# Mutating an antibody Fv against a viral A-type inclusion protein

The target is a viral A-type inclusion protein from Hymenobacteraceae, or possibly one domain of it: MVGLCACLGCDRGNTVKVEKAPEKTRIDLLKDEVMAKHDSAMAKYGELYIERKRLSQQADSVPESNAALKEKYGESILALIKADDAMMQWMRSYQAPDSLSEDAALQYLQKEKQEIEVIQQQIKTSLAKAKALNLPKK

The starting antibody Fv has these heavy and light chains: VH: QVQLVQSGAEVKKPGASVKVSCKASGYTSTEYIMHWVRQAPGQGLEWIGKIETEDGETHFNQKFEDRATLTVDRSTSTVYMELSSLRSEDTAVYYCAKDKYIYLKYWGQGTTVTVSS VL: DIQMTQSPSSLSASVGDRVTITCRTSGNIETFLAWYQQKPGKAPKLLIYNAFFRADAVPSRFSGSGSGTDYTLTISSLQPEDFATYYCQHTFVPPWTFGGGTKVEIK

Folding the sequences together gives this model.
Amino acid sequence: MVGLCACLGCDRGNTVKVEKAPEKTRIDLLKDEVMAKHDSAMAKYGELYIERKRLSQQADSVPESNAALKEKYGESILALIKADDAMMQWMRSYQAPDSLSEDAALQYLQKEKQEIEVIQQQIKTSLAKAKALNLPKK
Amino acid sequence: QVQLVQSGAEVKKPGASVKVSCKASGYTSTEYIMHWVRQAPGQGLEWIGKIETEDGETHFNQKFEDRATLTVDRSTSTVYMELSSLRSEDTAVYYCAKDKYIYLKYWGQGTTVTVSS
Amino acid sequence: DIQMTQSPSSLSASVGDRVTITCRTSGNIETFLAWYQQKPGKAPKLLIYNAFFRADAVPSRFSGSGSGTDYTLTISSLQPEDFATYYCQHTFVPPWTFGGGTKVEIK
Repeated sequence: MVGLCACLGCDRGNTVKVEKAPEKTRIDLLKDEVMAKHDSAMAKYGELYIERKRLSQQADSVPESNAALKEKYGESILALIKADDAMMQWMRSYQAPDSLSEDAALQYLQKEKQEIEVIQQQIKTSLAKAKALNLPKK
Repeated sequence: QVQLVQSGAEVKKPGASVKVSCKASGYTSTEYIMHWVRQAPGQGLEWIGKIETEDGETHFNQKFEDRATLTVDRSTSTVYMELSSLRSEDTAVYYCAKDKYIYLKYWGQGTTVTVSS
Repeated sequence: DIQMTQSPSSLSASVGDRVTITCRTSGNIETFLAWYQQKPGKAPKLLIYNAFFRADAVPSRFSGSGSGTDYTLTISSLQPEDFATYYCQHTFVPPWTFGGGTKVEIK
């Protein structure tokens, strides 16, 4: 428990008497942001699998004479696979930057935040395209 | 430490609405997913739905889609669940829960809602 | 929607017994499964996540296994404090449904 601000890396810019719980560092805040984006992306992860399976099955029913529709199915399936791969690759490579200097940890976390944001959008975009694609009704 | 504190017990008549609050504290991100789960007396857990607080996107169990509303006030870190057209079958304890790695790690204390004439 | 069928709905066992609870799913959930313990009057407590991993401070007598559509929670040596109801849940696609629960009673 810290009575006055004991964190040498915290720069508040003004005088503040604080007798509350310890403030989170900028590194802790950024870790929380990265993790929140990871959780949001992962909450949609299973939908990539379900849509890929649905589209693969439907693509088998597209007549050979409708080459344009077959191509749309192939493009959507590939986008789902790429989103899946990007998410898995990010998760395999991400490590909390506990052994880095403050400046290096902040740089790393900002980069990782940008990368997970791109992946989050890729998941959303590929799912939206997939859900818009369906066989004509009978 | 992450804490979820819910509003107090409610007694309602059939046909009314109830709005339960869940205030989150102990974490710094304003982007998170809040879930709502209920449990009728002597029964199992029933997932109601979730809200992503960054953009307000929601998903519901189809059973509740017509009657449930989830909202968030980001300035107070408070999520609200409103259930309308209440029936006696809606008598239950209502929980908010926050995920960690997409699993419900943190739970509120529960809010008892009693629907009776 | 992916349905969760949990069995048995209840069981009675003695301290020291090995207890096995199963959860079957109507579709492949790719190990996106959690187990919860709930004691009377309390909120559920996360025990196992991602089918296999114990949450913080969960005793090693609790273990999870399974794949695809079949998952199991095992308590290797039942203790008096394990009297509770246990629930599985998937988090693969919304809705994130729960199993019907298994009430474990200690004789």

The site is a helical stretch of the target from Asp28 to Ile50, with Lys24 on a nearby loop. The heavy chain lies along the earlier part and pairs acidic side chains with target lysines, while the light chain covers the later part. Residues are numbered sequentially along each chain, not by an antibody scheme. All structures and binding outcomes here are computed, and none is measured. Each variant is made from and compared with the reference, the best design so far.

Variant 1. Heavy Glu31Ile/Ile102Val is predicted to bind better than the starting design. Heavy position 31, in CDR-H1, gives up a salt bridge with target Lys37, and the isoleucine only grazes target Glu33, Ala36 and Lys37. In CDR-H3, the smaller valine still packs against target Met42 and Ala43. The pose shifts, bringing heavy Ser29 against target Glu33. Neither mutation can be credited alone, but the salt bridge appears dispensable. This variant becomes the reference.

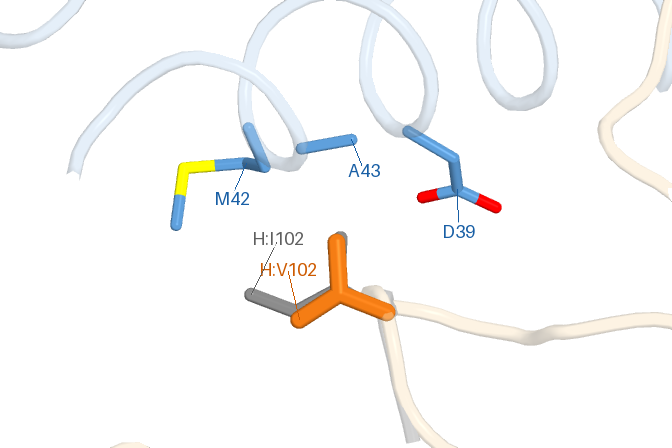
Heavy Ile102Val near target Asp39, Met42 and Ala43, with the old side chain gray, the new one orange and target residues blue. In every panel, a dashed line is a polar contact in that particular model; some don't hold up in repeat predictions, and the text doesn't count them.

Variant 2. With heavy Ser29Phe/Ile31Glu/Val102Ile and light Thr31Asn, predicted binding is far worse, and no reliable pose emerges. The set undoes both earlier mutations and puts a bulky ring where heavy Ser29 sits against target Asp32 and Glu33, which may crowd the helix. Light Thr31 has no steady contact to lose. The reference stays.

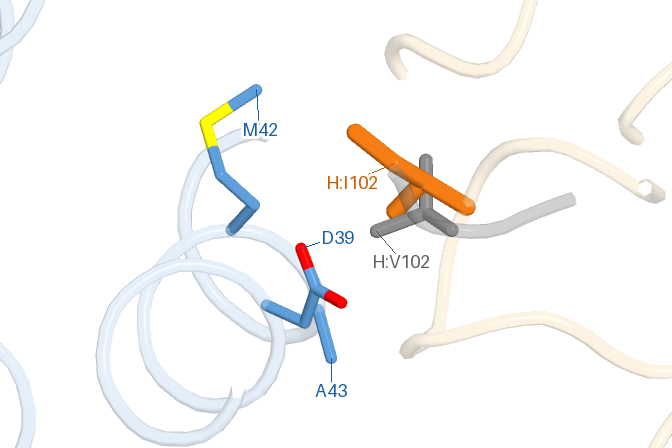
Heavy Val102Ile beside target Asp39, Met42 and Ala43.

Variant 3. Heavy Tyr27Asn/Ser29Pro/Ile33Leu/Asp99Glu is predicted to bind far worse and is dropped. Its pose is uncertain, so only the old contacts offer clues. Heavy Tyr27 packs against target Lys24 with a ring that asparagine lacks, and proline could distort CDR-H1. Heavy Ile33 only skims the helix, while glutamate at heavy 99 keeps a negative charge that the reference holds close to target Asp39.

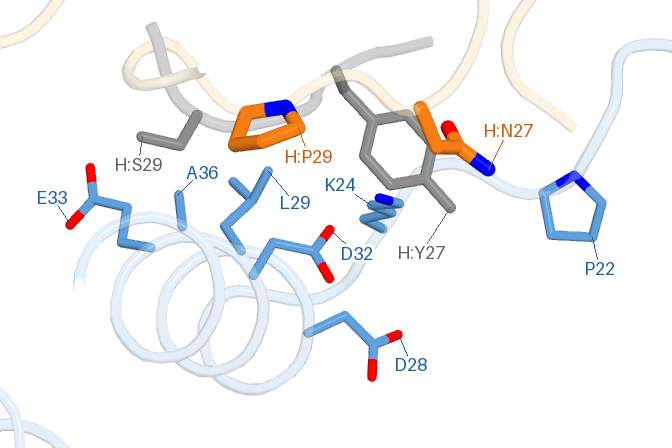
Heavy Tyr27Asn/Ser29Pro with target Lys24, Leu29, Asp32 and Glu33.

Variant 4. Heavy Ser29Thr/Lys100Glu gives worse predicted binding, with no dependable pose. Threonine adds a methyl group beside target Asp32 and Glu33. Heavy Lys100 only brushes target Asp39, but reversing its charge next to heavy Asp99 may gather too many acids in one place. The pair is not kept.

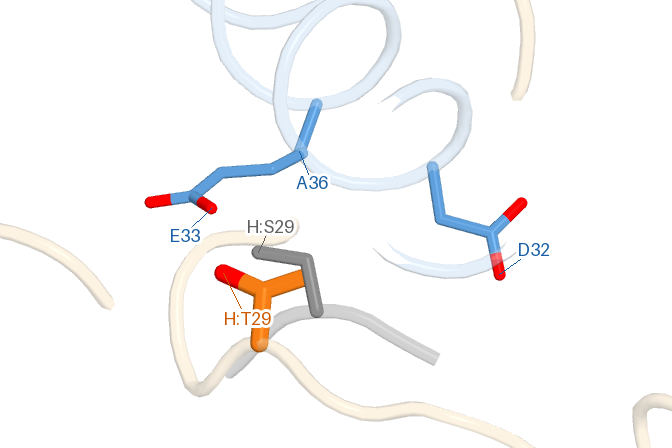
Heavy Ser29Thr near target Asp32, Glu33 and Ala36.

Variant 5. For heavy Ser29Pro/Asp99Trp with light Phe92Tyr/Pro94Leu, the prediction is far worse binding. The model cannot place this variant with confidence. In the reference, light Phe92 in CDR-L3 lies against target Tyr45, Gly46, Tyr49 and Ile50 and shares a backbone hydrogen bond with Gly46, while light Pro94 grazes target Glu47. Changing both prolines' loops and adding a large ring near target Asp39 leaves several possible causes. The reference is unchanged.

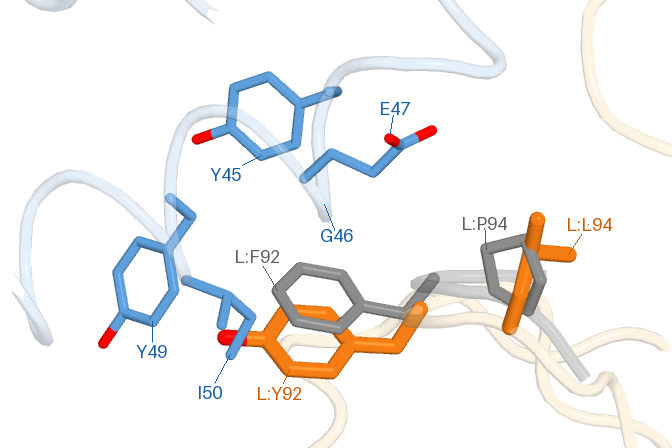
Light Phe92Tyr/Pro94Leu overlaid on the reference pose, with target Tyr45, Gly46, Glu47, Tyr49 and Ile50.

Variant 6. Heavy Asp99Glu/Tyr101Trp is predicted to bind worse, again without a trustworthy pose. In the reference, heavy Tyr101 packs against target Met35 and His38, and its backbone hydrogen-bonds to target Asp39. Tryptophan needs more room, and glutamate retains the like charge near Asp39. The result cannot separate these effects, and the pair is set aside.

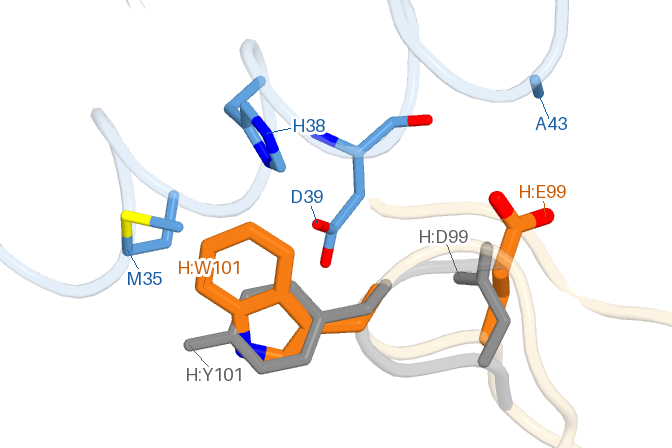
Heavy Asp99Glu/Tyr101Trp overlaid on the reference pose, with target Met35, His38, Asp39 and Ala43.

Variant 7. Heavy Asp99Val, on its own, is predicted to bind better. The valine hardly touches target Asp39, so the benefit probably comes from removing repulsion between neighboring carboxylates. Around it, heavy Thr28 gains a hydrogen bond to target Asp32, heavy Tyr101 moves from target Met35 to Met42, and heavy Val102 leaves target Ala43. This becomes the reference.

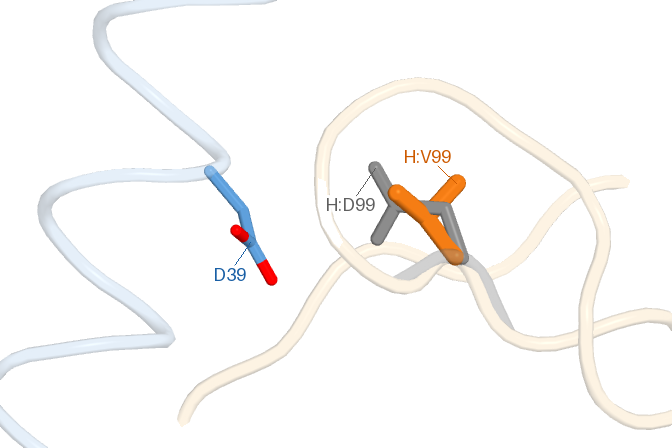
Heavy Asp99Val beside target Asp39.

Variant 8. Heavy Ser29Asn/Tyr32Asn/Lys50Arg with light Phe92Ile comes out far worse in predicted binding, and its pose is unresolved. Heavy Ser29 rests on target Asp32, heavy Tyr32 has no steady contact, and heavy Lys50 just reaches target Ala43. Light Phe92 has the most contact to lose, and a branched isoleucine may fit poorly where its flat ring covers target Tyr45, Gly46 and Tyr49. Nothing is carried forward.

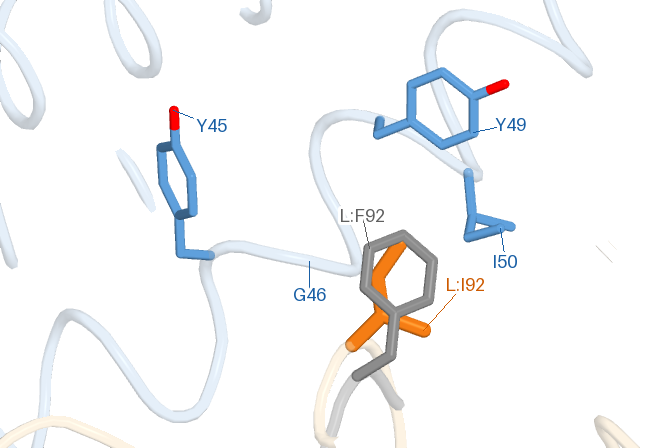
Light Phe92Ile with target Tyr45, Gly46, Tyr49 and Ile50.

Variant 9. Heavy Asp55Ser with light Phe92Leu is predicted to bind far worse. Serine loses the salt bridge from CDR-H2 to target Lys124. Leucine packs against target Gly46 and Ile50, but the contacts with Tyr45 and Tyr49 and the backbone hydrogen bond disappear. As the pose shifts, light Glu30 meets target Tyr49, heavy Ile31 leaves target Glu33, and heavy Glu52 loses its hydrogen bond to target Ser40. Either mutation could be responsible, and the reference holds.

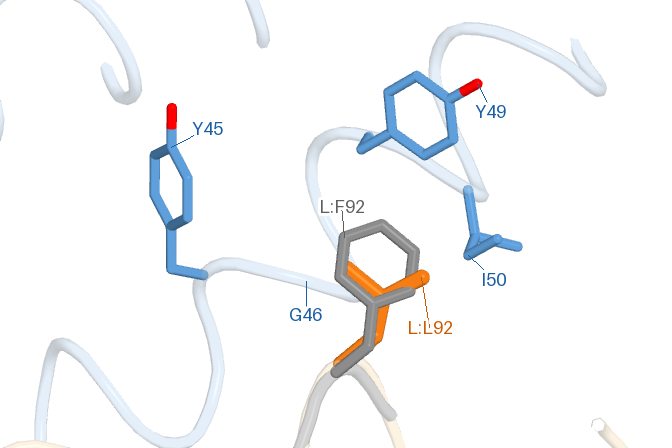
Light Phe92Leu with target Tyr45, Gly46, Tyr49 and Ile50.

Variant 10. Predicted binding is far worse for heavy Ser29Phe/Ile33Val, which has no reliable pose and is discarded. Valine shortens a side chain that packs against target Ser40. Phenylalanine at heavy 29 also appears in variant 2, strengthening the suspicion that there is little room beside target Asp32.

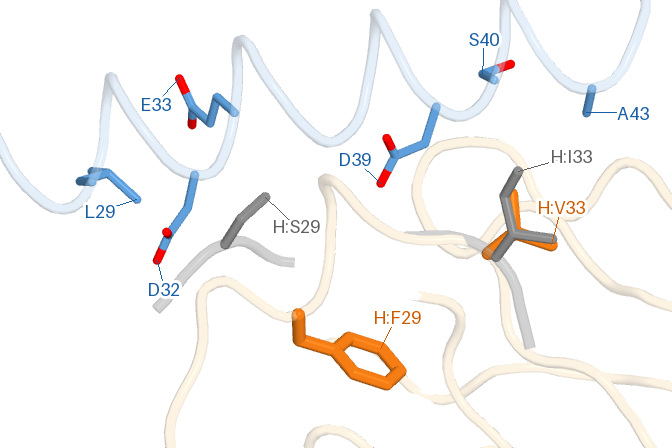
Heavy Ser29Phe/Ile33Val overlaid on the reference pose, with target Asp32, Glu33, Asp39 and Ser40.

Variant 11. Heavy Lys100Glu/Tyr101Trp is predicted to bind better. Glutamate packs against target Met35, where lysine only brushed Asp39. Tryptophan keeps the His38 contact and the backbone hydrogen bond to Asp39, and trades Met42 for target Met35, Trp90 and Tyr94, a nonpolar patch that suits a broad ring. Heavy Val99 now packs against Asp39 and the heavy Val102 backbone hydrogen-bonds to it, while heavy Ile33 leaves target Ser40. Both mutations appear in earlier, weaker variants that had an acid at heavy 99, so removing that charge may be what lets them help. This is the new reference.

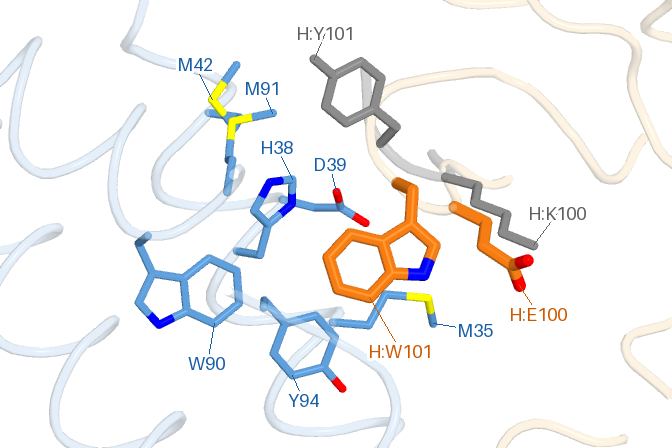
Heavy Lys100Glu/Tyr101Trp with target Met35, His38, Asp39, Trp90 and Tyr94.

Variant 12. Heavy Gly26Asp/Glu57Asp with light Phe32Pro/Val93Tyr is predicted to bind worse. The shorter acid at heavy 57 keeps its salt bridge with target Lys44, and light Tyr93 adds target Ile50 to the Gly46 contact. However, proline gives up the packing of light Phe32, in CDR-L1, against target Met42 and Tyr45. Heavy position 26 loses its faint touch on target Lys24, and heavy Tyr27 its hydrogen bond to the target Asp32 backbone. These losses seem to outweigh the gain, and the reference remains.

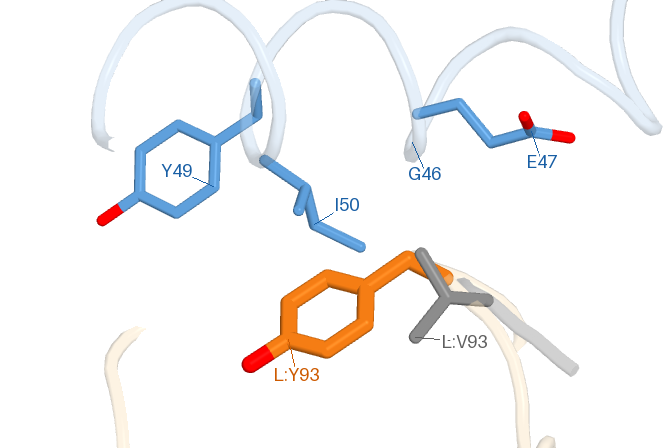
Light Val93Tyr near target Gly46, Glu47, Tyr49 and Ile50.

Variant 13. Combining heavy Tyr27Val with light Phe92Val makes predicted binding far worse. Heavy Tyr27 packs against target Asp32 and Met35 and hydrogen-bonds to the Asp32 backbone, whereas valine makes no steady contact. Light Val92 only grazes target Tyr45 and Gly46 and misses Tyr49. Valine seems too short to replace a ring at these opposite ends of the site, and neither mutation is kept.

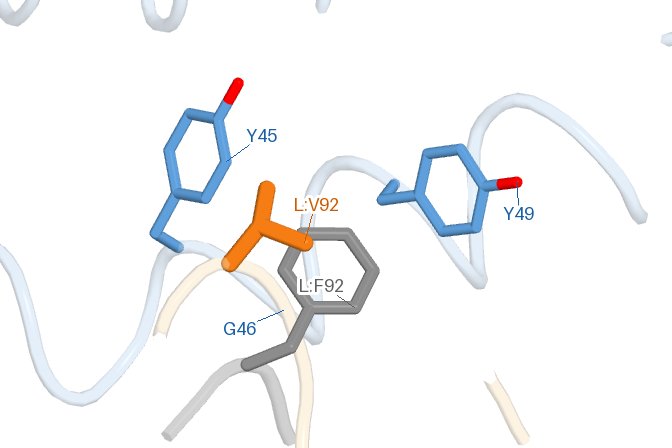
Light Phe92Val with target Tyr45, Gly46 and Tyr49.

Variant 14. Heavy Thr28Gly alone is predicted to bind far worse, leaving no dependable pose. Glycine removes the side chain that packs against target Leu29 and allows more backbone motion. CDR-H1 may need that support in this particular reference, which stays in place.

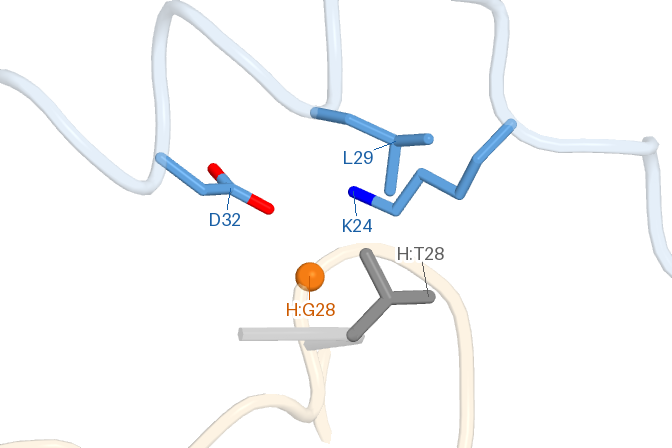
Heavy Thr28Gly overlaid on the reference pose, with target Lys24, Leu29 and Asp32.

Variant 15. Heavy Ser29Thr/Tyr32Phe with light Glu30Gln/Thr91Val is predicted to bind better. Threonine packs against target Asp32, which serine only grazes in the reference. Light Gln30 faintly touches target Tyr45 as well as Tyr49, while heavy 32 and light 91 make no steady contact before or after. These small changes do not fully explain the gain, and Ser29Thr also appears in the weaker variant 4, so the credit belongs to the set. It becomes the reference.

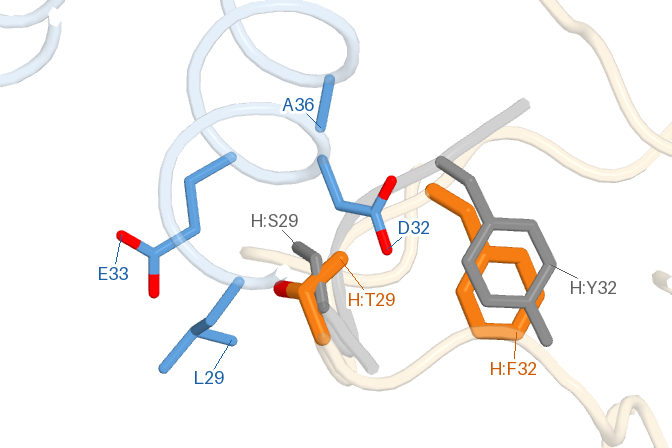
Heavy Ser29Thr/Tyr32Phe near target Leu29, Asp32, Glu33 and Ala36.

Variant 16. Light Thr31Asn/Arg54Leu leaves predicted binding about the same. Neither position holds a steady contact before or after, although the pose shifts. This hints that light Thr31Asn is not the main problem in variant 2. The reference is retained.

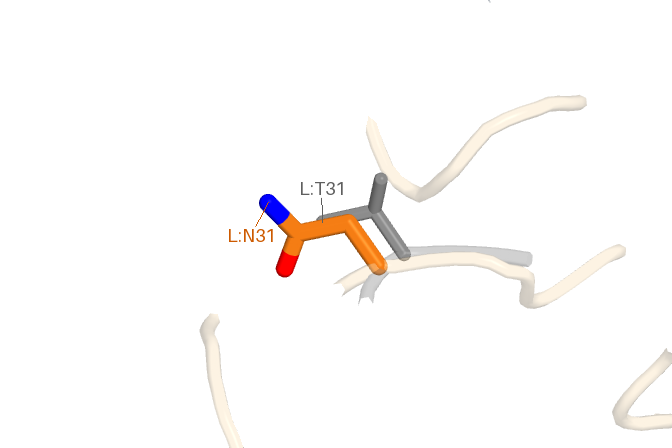
Light Thr31Asn, with no target residue close enough to draw.

Variant 17. Heavy Thr28Gly, now made in the newer reference, is predicted to bind about equally well. Threonine's packing against target Lys24 and Leu29 is lost, but the glycine backbone supplies a hydrogen bond to target Asp32. Light Phe92 gains contact with target Tyr45, and heavy Glu52 loses its hydrogen bond to target Ser40. The contrast with variant 14 suggests that the newer mutations, perhaps neighboring Thr29, help support the loop. The reference keeps Thr28.

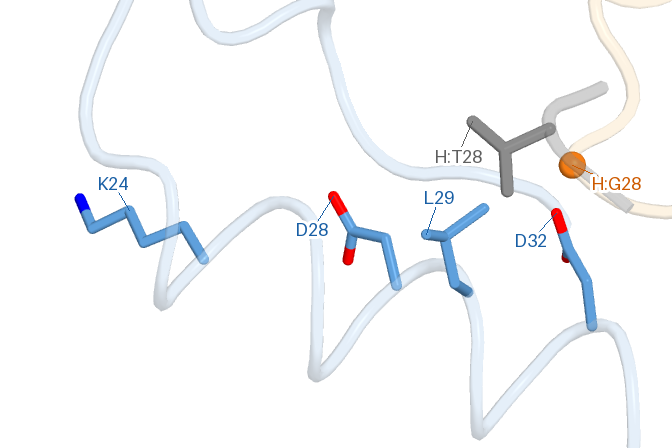
Heavy Thr28Gly with target Lys24, Asp28, Leu29 and Asp32.

The best design is variant 15, carrying heavy Ser29Thr/Glu31Ile/Tyr32Phe/Asp99Val/Lys100Glu/Tyr101Trp/Ile102Val and light Glu30Gln/Thr91Val. It is predicted to bind far better than the starting design, with a confidently modelled interface.

Its sequences are: VH: QVQLVQSGAEVKKPGASVKVSCKASGYTTTIFIMHWVRQAPGQGLEWIGKIETEDGETHFNQKFEDRATLTVDRSTSTVYMELSSLRSEDTAVYYCAKVEWVYLKYWGQGTTVTVSS VL: DIQMTQSPSSLSASVGDRVTITCRTSGNIQTFLAWYQQKPGKAPKLLIYNAFFRADAVPSRFSGSGSGTDYTLTISSLQPEDFATYYCQHVFVPPWTFGGGTKVEIK

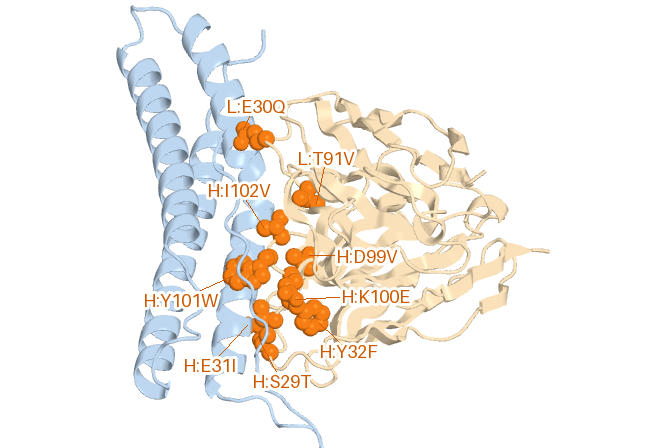
The final complex, with the target pale blue, the binder pale orange and side chains that differ from the start as orange spheres.

Against this target, the predictions favor a CDR-H3 built around target Asp39. A small, uncharged valine at heavy 99 avoids repulsion, and the backbone at heavy 101 and 102 supplies hydrogen bonds. In that setting, tryptophan at heavy 101 covers target Met35, His38, Trp90 and Tyr94, with heavy Glu100 on Met35 and heavy Val102 on Met42.

The favored designs also keep aromatic rings at both ends: heavy Tyr27 against target Asp32 and Met35, light Phe32 against Met42 and Tyr45, and light Phe92 over Gly46 and Tyr49. Small hydroxyl-bearing side chains suit heavy 28 and 29 near target Asp32. Heavy Glu54 and Glu57 pair with target Lys37 and Lys44, and heavy Glu52 hydrogen-bonds to target Ser40.

The predictions argue against an acid at heavy 99, phenylalanine or proline at heavy 29, and replacing those rings, although only the first is tested in isolation. Glycine at heavy 28 brings no predicted gain and is tolerated only in the final background.